Side-chain swaps in a minibinder against a SnoaL-like protein

The target is a SnoaL-like domain-containing protein from Actinomycetes: MTDTTRTGAGFDATYLSTWTEPDAGKRLALIEQMWAPHGSLHISSPALTLTGTADIAEHINRVHNDRIAGNGLTFSYDQRMESGDALLLRWSMTAPSGEVAGRGIDTVFRDVDGKVTRAYMFMGVN

The starting design is a 63-residue minibinder: SLNFDFSGFSEEDKRELREDLEAFVEFYESGELEKRGYAATPEQRRKARLIYELFSQLLEQLQ

Computed backbone of the complex, before any changes:
Amino acid sequence: MTDTTRTGAGFDATYLSTWTEPDAGKRLALIEQMWAPHGSLHISSPALTLTGTADIAEHINRVHNDRIAGNGLTFSYDQRMESGDALLLRWSMTAPSGEVAGRGIDTVFRDVDGKVTRAYMFMGVN
Amino acid sequence: SLNFDFSGFSEEDKRELREDLEAFVEFYESGELEKRGYAATPEQRRKARLIYELFSQLLEQLQ
């Protein structure tokens, strides 16, 4: 059993790739790798709850196409805190100019295999 | 301190979030993190305490 989905650098890079990987098919494969099959993504603004990897992938595709590919925004994680099954990630979206376009926090809960079971995405948290 | 916006979460989402936060808080307070090896080093204990404090703040704001 590899530890890459449970370790900081490996998990963070792969989880970020579910958003930033340019190929939609590869994004879906990464999402299926990272998420528990019945996992849910909860977004504070706009208000969305997405359950299951297909619905999560469809939402991520829209964000990727509109913001990342469409507007050239990059995601990065500024800070992580991890203890047990809990992971907290502070993130920034940065415009091509270098200006920060948005910040937020994800609270990420994982099962014993390291798969994401629930993630709560708080937009606009500085 | 941080201010979180829960206005977009349904009552079901808030209940699920509360359950997740409370589960970690219970693990922290009961010593379960130590039993599982997640608090073996001073750095691991510091991070656990920071998450505990943040999750407690989230619970207070979640109502």
């Amino acid at each position: 059993m590899t530890d890459t989905t449970r370790t900081g650098a490996g998990f963070d890079a792969t989880y970020l790739s579910t958003w930033t990987e340019p190929d939609a098919g590869k994004r879906l494969a990464l999402i299926e790798q990272m998420w528990a099959p019945h996992g849910s993504l909860h977004i504070s603004s706009p208000a969305l709850t997405l359950t299951g990897t297909a619905d999560i992938a469809e939402h991520i595709n829209r964000v990727h196409n509109d913001r990342i590919a469409g507007n050239g925004l990059t995601f990065s994680y500024d800070q992580r805190m991890e203890s047990g099954d809990a992971l907290l990630l502070r993130w920034s979206m940065t415009a091509p100019s270098g200006e920060v376009a948005g910040r937020g926090i994800d609270t990420v809960f994982r099962d014993v295999d390291g798969k994401v079971t629930r993630a709560y995405m708080f937009m606009g948290v500085n | 301190s941080l201010n979180f916006d829960f206005s977009g979460f349904s009552e079901e989402d808030k209940r699920e979030l509360r359950e997740d936060l409370e589960a970690f808080v219970e693990f922290y307070e009961s010593g379960e993190l130590e039993k599982r090896g997640y608090a073996a080093t001073p750095e691991q204990r510091r991070k656990a305490r920071l998450i505990y404090e943040l999750f407690s703040q989230l619970l207070e704001q979640l109502q």

The site is built mostly from strands of the target. At one side lie His42, Ile43, Ser44 and Thr49, and at the other the stretch from Met81 to Leu88, with Ile105, Phe109, Arg118, Tyr120 and Phe122 between them. The binder covers this surface mainly with its N-terminal loop and its first and third helices. All structures and binding effects described here are computed, and none has been measured. Each step alters the running best, initially the starting design.

We begin with L2T and L54P. The binder's Leu2, in the N-terminal loop, grazes target Arg90, Ile105, Val125 and Asn126, while Leu54, in helix 3, rests on target Met81 and Leu88. The variant is predicted to be a compromised binder and is dropped. It has no reliable pose. Proline probably disturbs the helix, though the two swaps cannot be separated.

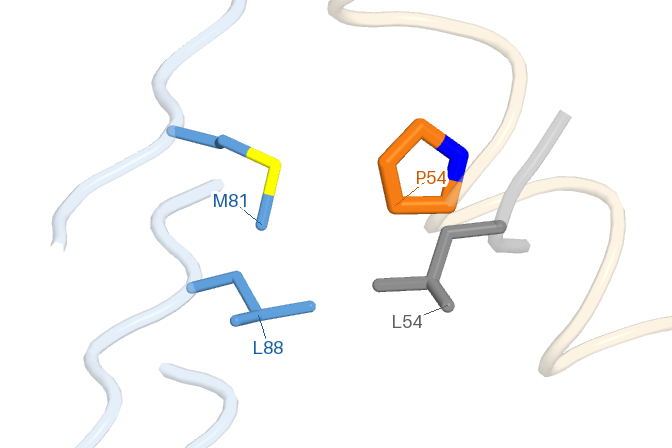
L54P beside target Met81 and Leu88, with the old side chain gray, the new one orange and target residues blue. Throughout, dashed lines are the polar contacts of just the one model drawn; the text follows the consensus of the predictions, so the two can differ.

Next come D5I and F55L. Loop residue Asp5 only brushes target Ser44 and Phe122, and Phe55, in helix 3, lies against target Ala86 and Phe109. The computed verdict is detrimental. The model cannot place this variant with confidence, and either swap could be responsible.

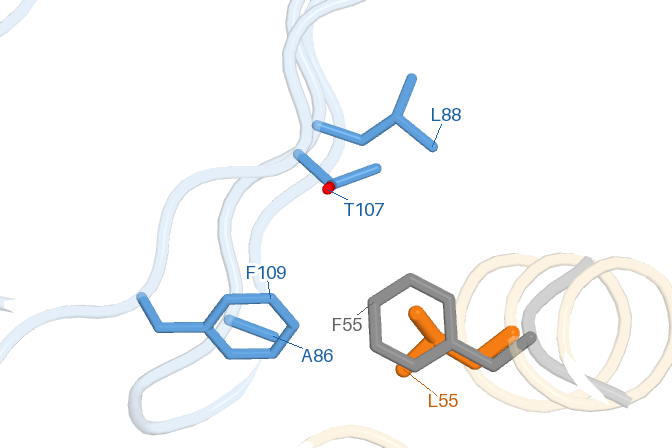
F55L laid onto the earlier pose, with target Ala86, Leu88, Thr107 and Phe109.

The following step takes F55L alone, replacing the same ring against target Ala86 and Phe109. The predicted strength of binding shrinks, again without a trustworthy pose. This swap is therefore harmful by itself, presumably because leucine, though hydrophobic, cannot cover the surface that the ring does.

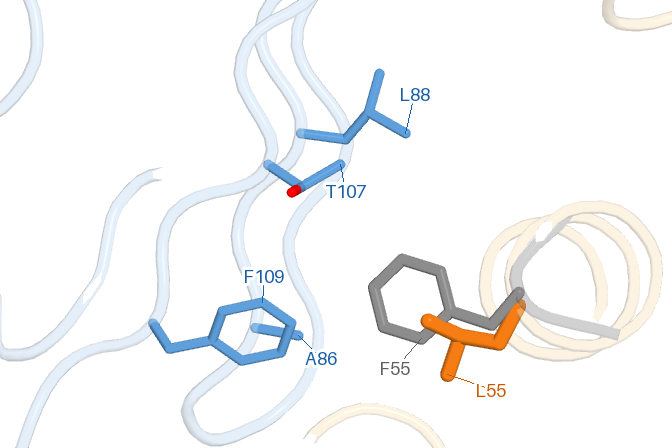
The lone F55L swap on the earlier pose, near target Ala86, Leu88, Thr107 and Phe109.

Now we take F9L with D20F. Loop residue Phe9 nestles among target His42, Ile43, Ser44, Tyr120 and Phe122. Asp20, in helix 1, sits against target Phe109 and Arg118, forming a salt bridge to the arginine and a hydrogen bond to Tyr120. The pair shifts modelled binding very unfavorably, and no dependable pose emerges. Losing either the ring or the charge pair could explain that.

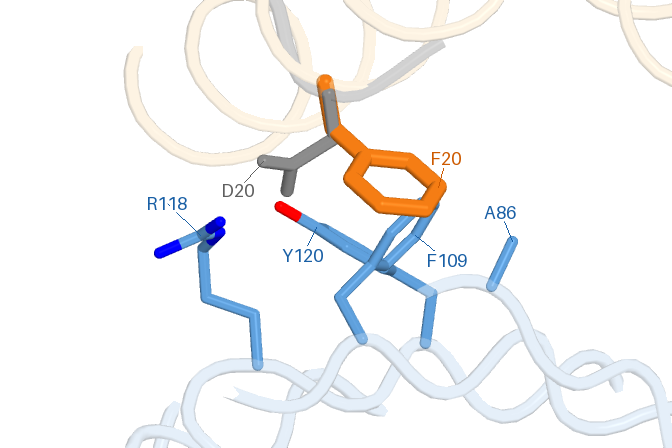
D20F overlaid on the earlier pose, with target Ala86, Phe109, Arg118 and Tyr120.

L54I changes the helix 3 leucine that rests on target Met81 and Leu88. Once it is made, the predicted interaction is strengthened, and the variant becomes the running best. Ile54 touches the same two residues. Branching closer to the backbone may fit them more snugly, but the contacts alone do not explain the gain.

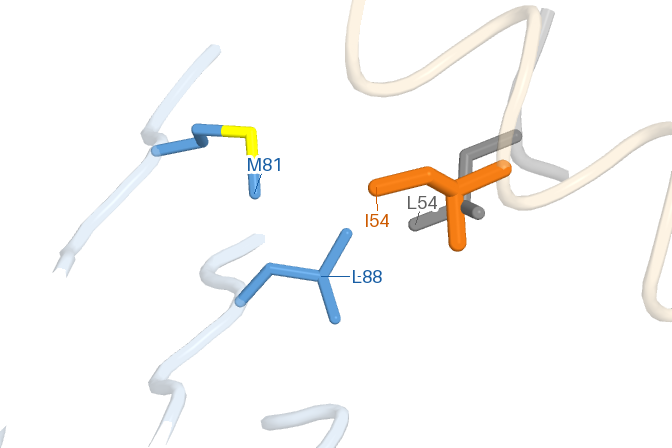
L54I against target Met81 and Leu88.

L2K and A48I follow. In the running best, Leu2 leans on target Val125, and Ala48 in helix 3 just reaches target Ser83. With these swaps, the binder is expected to bind far less strongly, and its pose is uncertain. Lysine may be unwelcome near target Arg90, or isoleucine too bulky for the alanine's space.

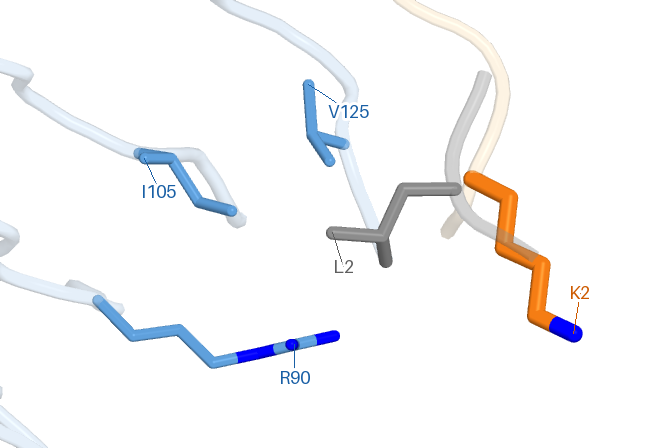
L2K laid onto the earlier pose, with target Arg90, Ile105 and Val125.

F24Q replaces a helix 1 ring that covers target Ser83 and Ala86. In the prediction, the variant behaves as a poorer binder. Gln24 keeps only the contact with Ala86, and the binder's Tyr38 loses touch with target Gly84. A flexible polar side chain seems to support this edge of the interface less well than a ring.

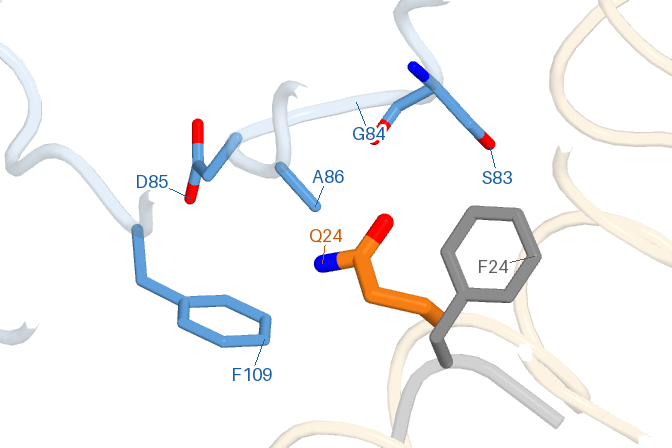
F24Q with target Ser83, Gly84, Asp85, Ala86 and Phe109.

Y38L and I51Y come together. Loop residue Tyr38 touches target Gly84, and Ile51 in helix 3 lies along target Met81, Glu82 and Ser83. The predicted verdict is strongly detrimental, with no credible pose. Tyrosine may be too large to fit against that strand, although losing the Tyr38 ring could also contribute.

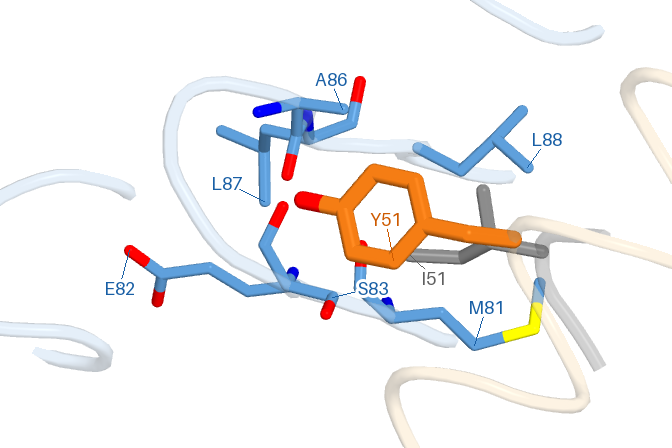
I51Y on the earlier pose, with target Met81, Glu82, Ser83, Ala86, Leu87 and Leu88.

L2V shortens the loop side chain that leans on target Val125. For this variant, the computed strength of binding falls. Val2 still reaches Val125, but the binder's Phe4 comes away from target Ile105, so the longer leucine may help seat the neighboring part of the loop.

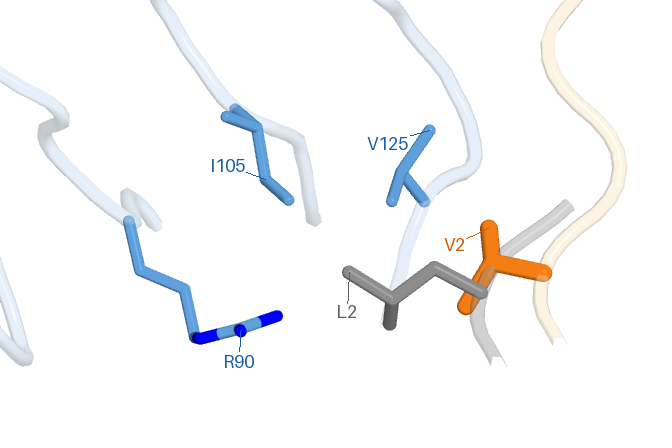
L2V near target Arg90, Ile105 and Val125.

The next step pairs L2A, at the same contact with target Val125, with I51N, over target Met81, Glu82 and Ser83. Placed in the running best, they shift predicted binding sharply for the worse, leaving the pose unresolved. Both swaps remove hydrophobic surface, a plausible cause, but their shares are unknown.

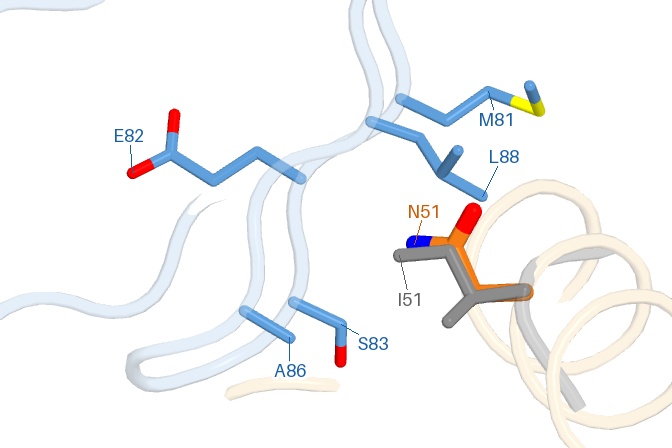
I51N overlaid on the earlier pose, with target Met81, Glu82, Ser83, Ala86 and Leu88.

D13H is then combined with I54L. Asp13, in helix 1, hydrogen-bonds to target Thr49, and Ile54 sits on target Met81 and Leu88. Once both are made, the modelled interaction is undermined. His13 keeps the hydrogen bond and presses against target His42 and Thr49, whereas Leu54 touches only Leu88. Undoing L54I could account for the loss, so histidine's own effect remains open.

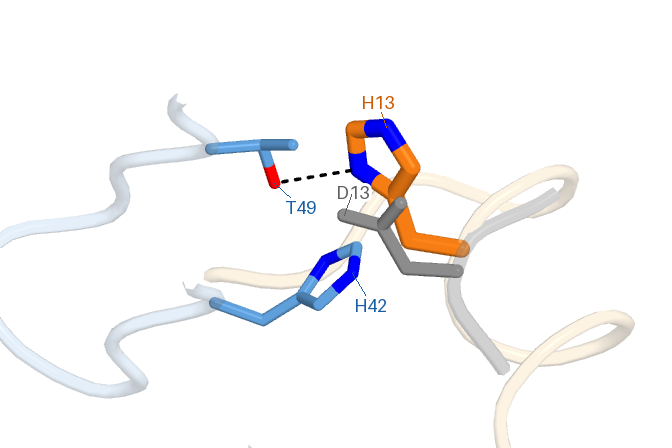
D13H beside target His42 and Thr49.

D20A removes the carboxylate that lies by target Phe109 and bonds to Arg118 and Tyr120. Edited this way, the binder is predicted to bind much less strongly and cannot be placed reliably. With no second swap involved, this suggests that the salt bridge and hydrogen bond anchor helix 1.

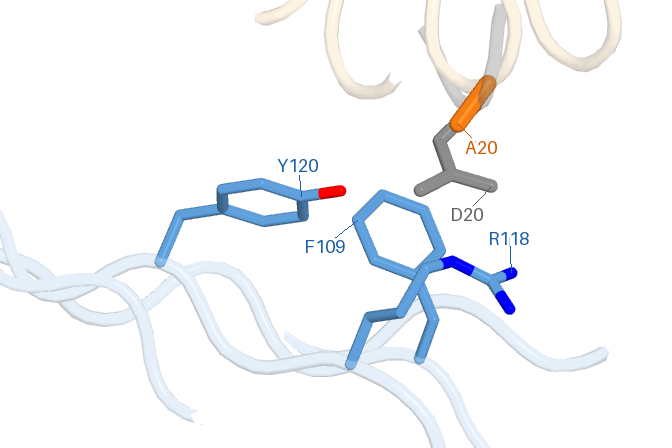
D20A laid onto the earlier pose, with target Phe109, Arg118 and Tyr120.

L17M now accompanies D20A. Leu17 rests on target Tyr120, one helical turn from the link between Asp20 and target Arg118. The variant is modelled as a severely compromised binder, with no convincing pose. D20A is enough to explain this, and methionine evidently does not rescue it.

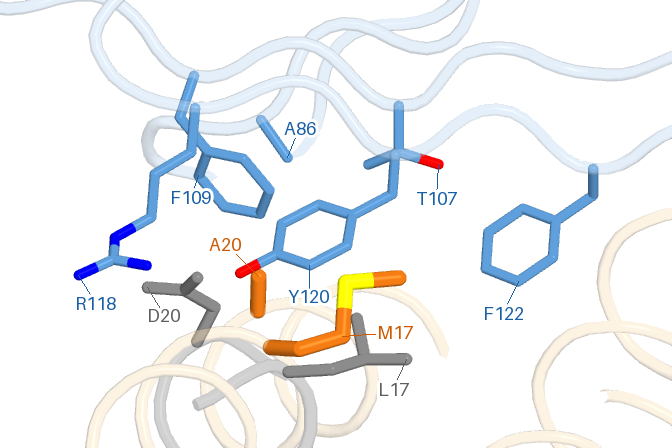
L17M and D20A with target Ala86, Thr107, Phe109, Arg118, Tyr120 and Phe122.

F24W enlarges the helix 1 ring over target Ser83 and Ala86. The computed verdict is strongly beneficial, and Trp24 joins Ile54 in the running best. Tryptophan keeps both contacts and adds a hydrogen bond to the backbone of Ser83. Its indole offers an NH donor along with an aromatic face, which may explain the gain in this particular design.

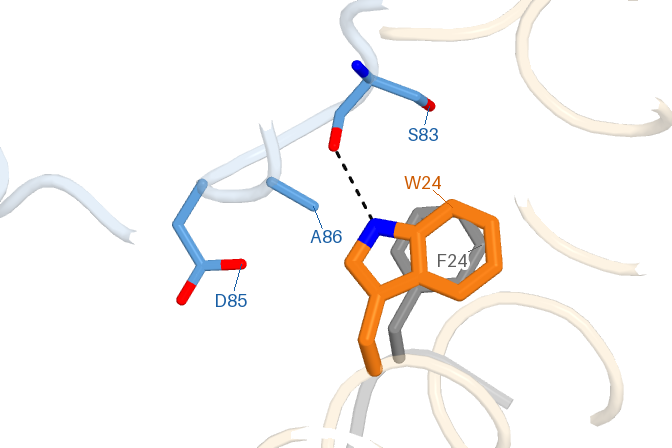
F24W beside target Ser83, Asp85 and Ala86.

K47D reverses the charge of a helix 3 lysine that skims target Arg80 and Glu82. The predicted strength of binding stays about level, and the swap is not kept. The binder adopts a different pose, however, with Asp47 hydrogen-bonded to target His42 and lying against His42, Tyr120 and Phe122. The result thus says little about aspartate in the original setting.

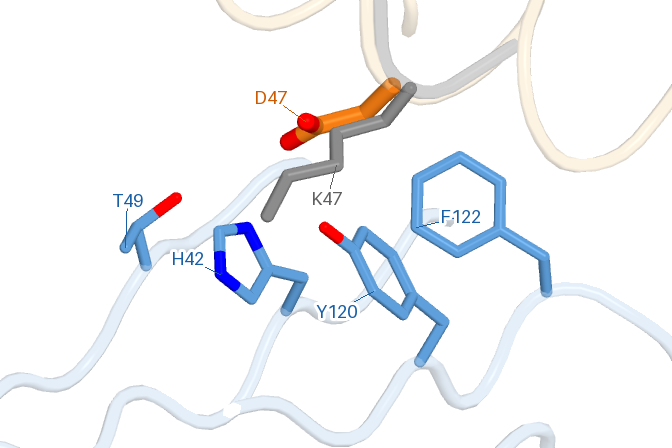
K47D with the old binder laid onto the new pose, near target His42, Thr49, Tyr120 and Phe122.

D20F, taken alone, puts a ring in place of the acid that meets target Phe109, Arg118 and Tyr120. It shifts computed binding very unfavorably, and no secure pose is found. Since small and large nonpolar replacements both fare badly, the carboxylate's polar interactions are probably what matters.

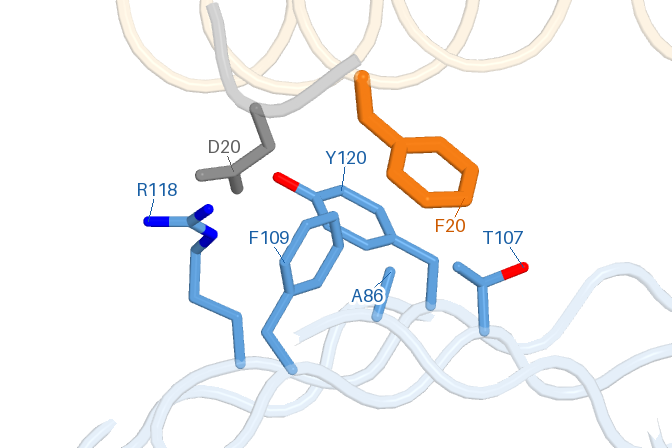
D20F with target Ala86, Thr107, Phe109, Arg118 and Tyr120.

K47E and L58M both fall in helix 3, where Lys47 hardly reaches target Arg80 and Glu82, and Leu58 touches target Phe122. With both made, the predicted interaction is strengthened, and the pair is carried forward. Glu47 lies against target Met81 and hydrogen-bonds to the backbone of Glu82, while Met58 stays on Phe122. The gain could come from glutamate's new contacts, methionine's flexible fit, or both.

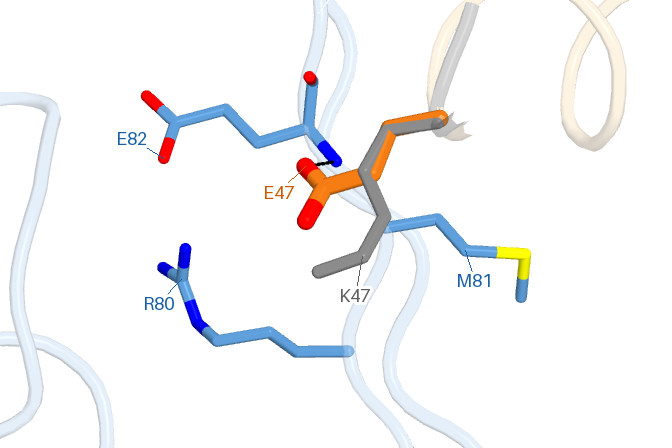
K47E beside target Arg80, Met81 and Glu82.

Y38I and L50K alter the loop tyrosine on target Gly84 and a helix 3 leucine on target Met81. So edited, the binder is expected to bind about as strongly, and the running best stands. Ile38 touches target Ser83 and Gly84, and Lys50 still meets Met81, probably through its hydrocarbon stem. The binder's Trp24 loses its packing against Ser83, so small gains and losses may cancel.

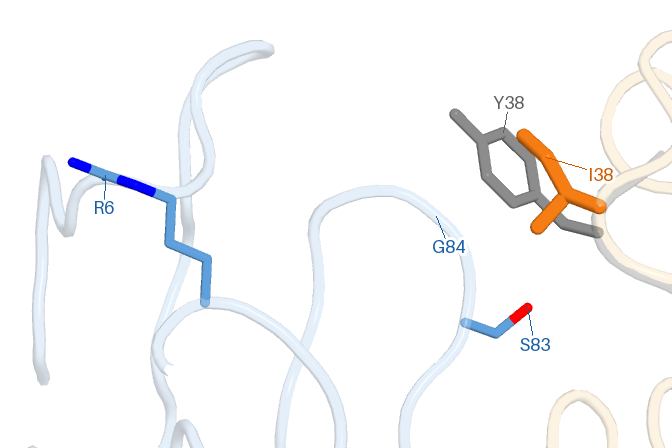
Y38I with target Arg6, Ser83 and Gly84.

W24F takes out the indole that covers target Ser83 and Ala86 and bonds to the Ser83 backbone. The variant is predicted to be roughly equivalent to the running best, which keeps Trp24. Phe24 holds both packing contacts without the hydrogen bond. The contacts do not explain why tryptophan mattered so much earlier; perhaps the bond counts for less once Glu47 and Met58 are present.

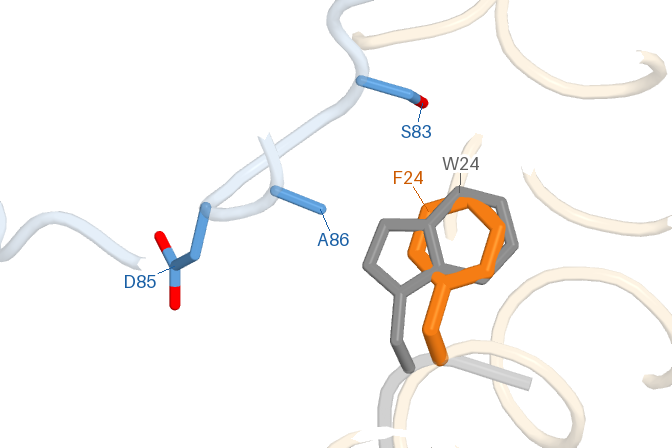
W24F beside target Ser83, Asp85 and Ala86.

The best design overall carries F24W, K47E, L54I and L58M. It is predicted to bind far better than the start, with a confidently modelled interface.

Its sequence is: SLNFDFSGFSEEDKRELREDLEAWVEFYESGELEKRGYAATPEQRREARLIYEIFSQMLEQLQ

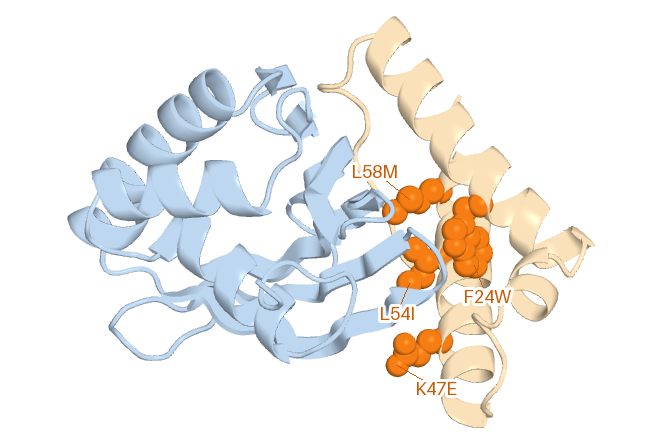
The whole final complex, with the target pale blue, the binder pale orange and side chains that differ from the start as orange spheres.

For this target, the predictions favor a broad hydrophobic interface with a charged anchor. The anchor is the binder's Asp20, paired with target Arg118 and Tyr120. They also favor phenylalanine at binder position 55, against target Ala86 and Phe109, isoleucine at 54, on target Met81 and Leu88, and leucine at 2, by target Val125. Position 24 prefers an aromatic ring, with tryptophan far ahead of phenylalanine in one setting and level in another. The binder's Glu47 and Met58 are favored as a pair. Its Phe9 and Ile51 look worth keeping, though they were changed only alongside other residues, while positions 38 and 50 appear more tolerant.

The predictions argue against a nonpolar residue at binder position 20, glutamine at 24, and smaller side chains at 2 or 55. With less certainty, since the evidence comes from paired swaps, they also discourage proline within helix 3, extra bulk at 48, and a large or polar replacement for Ile51.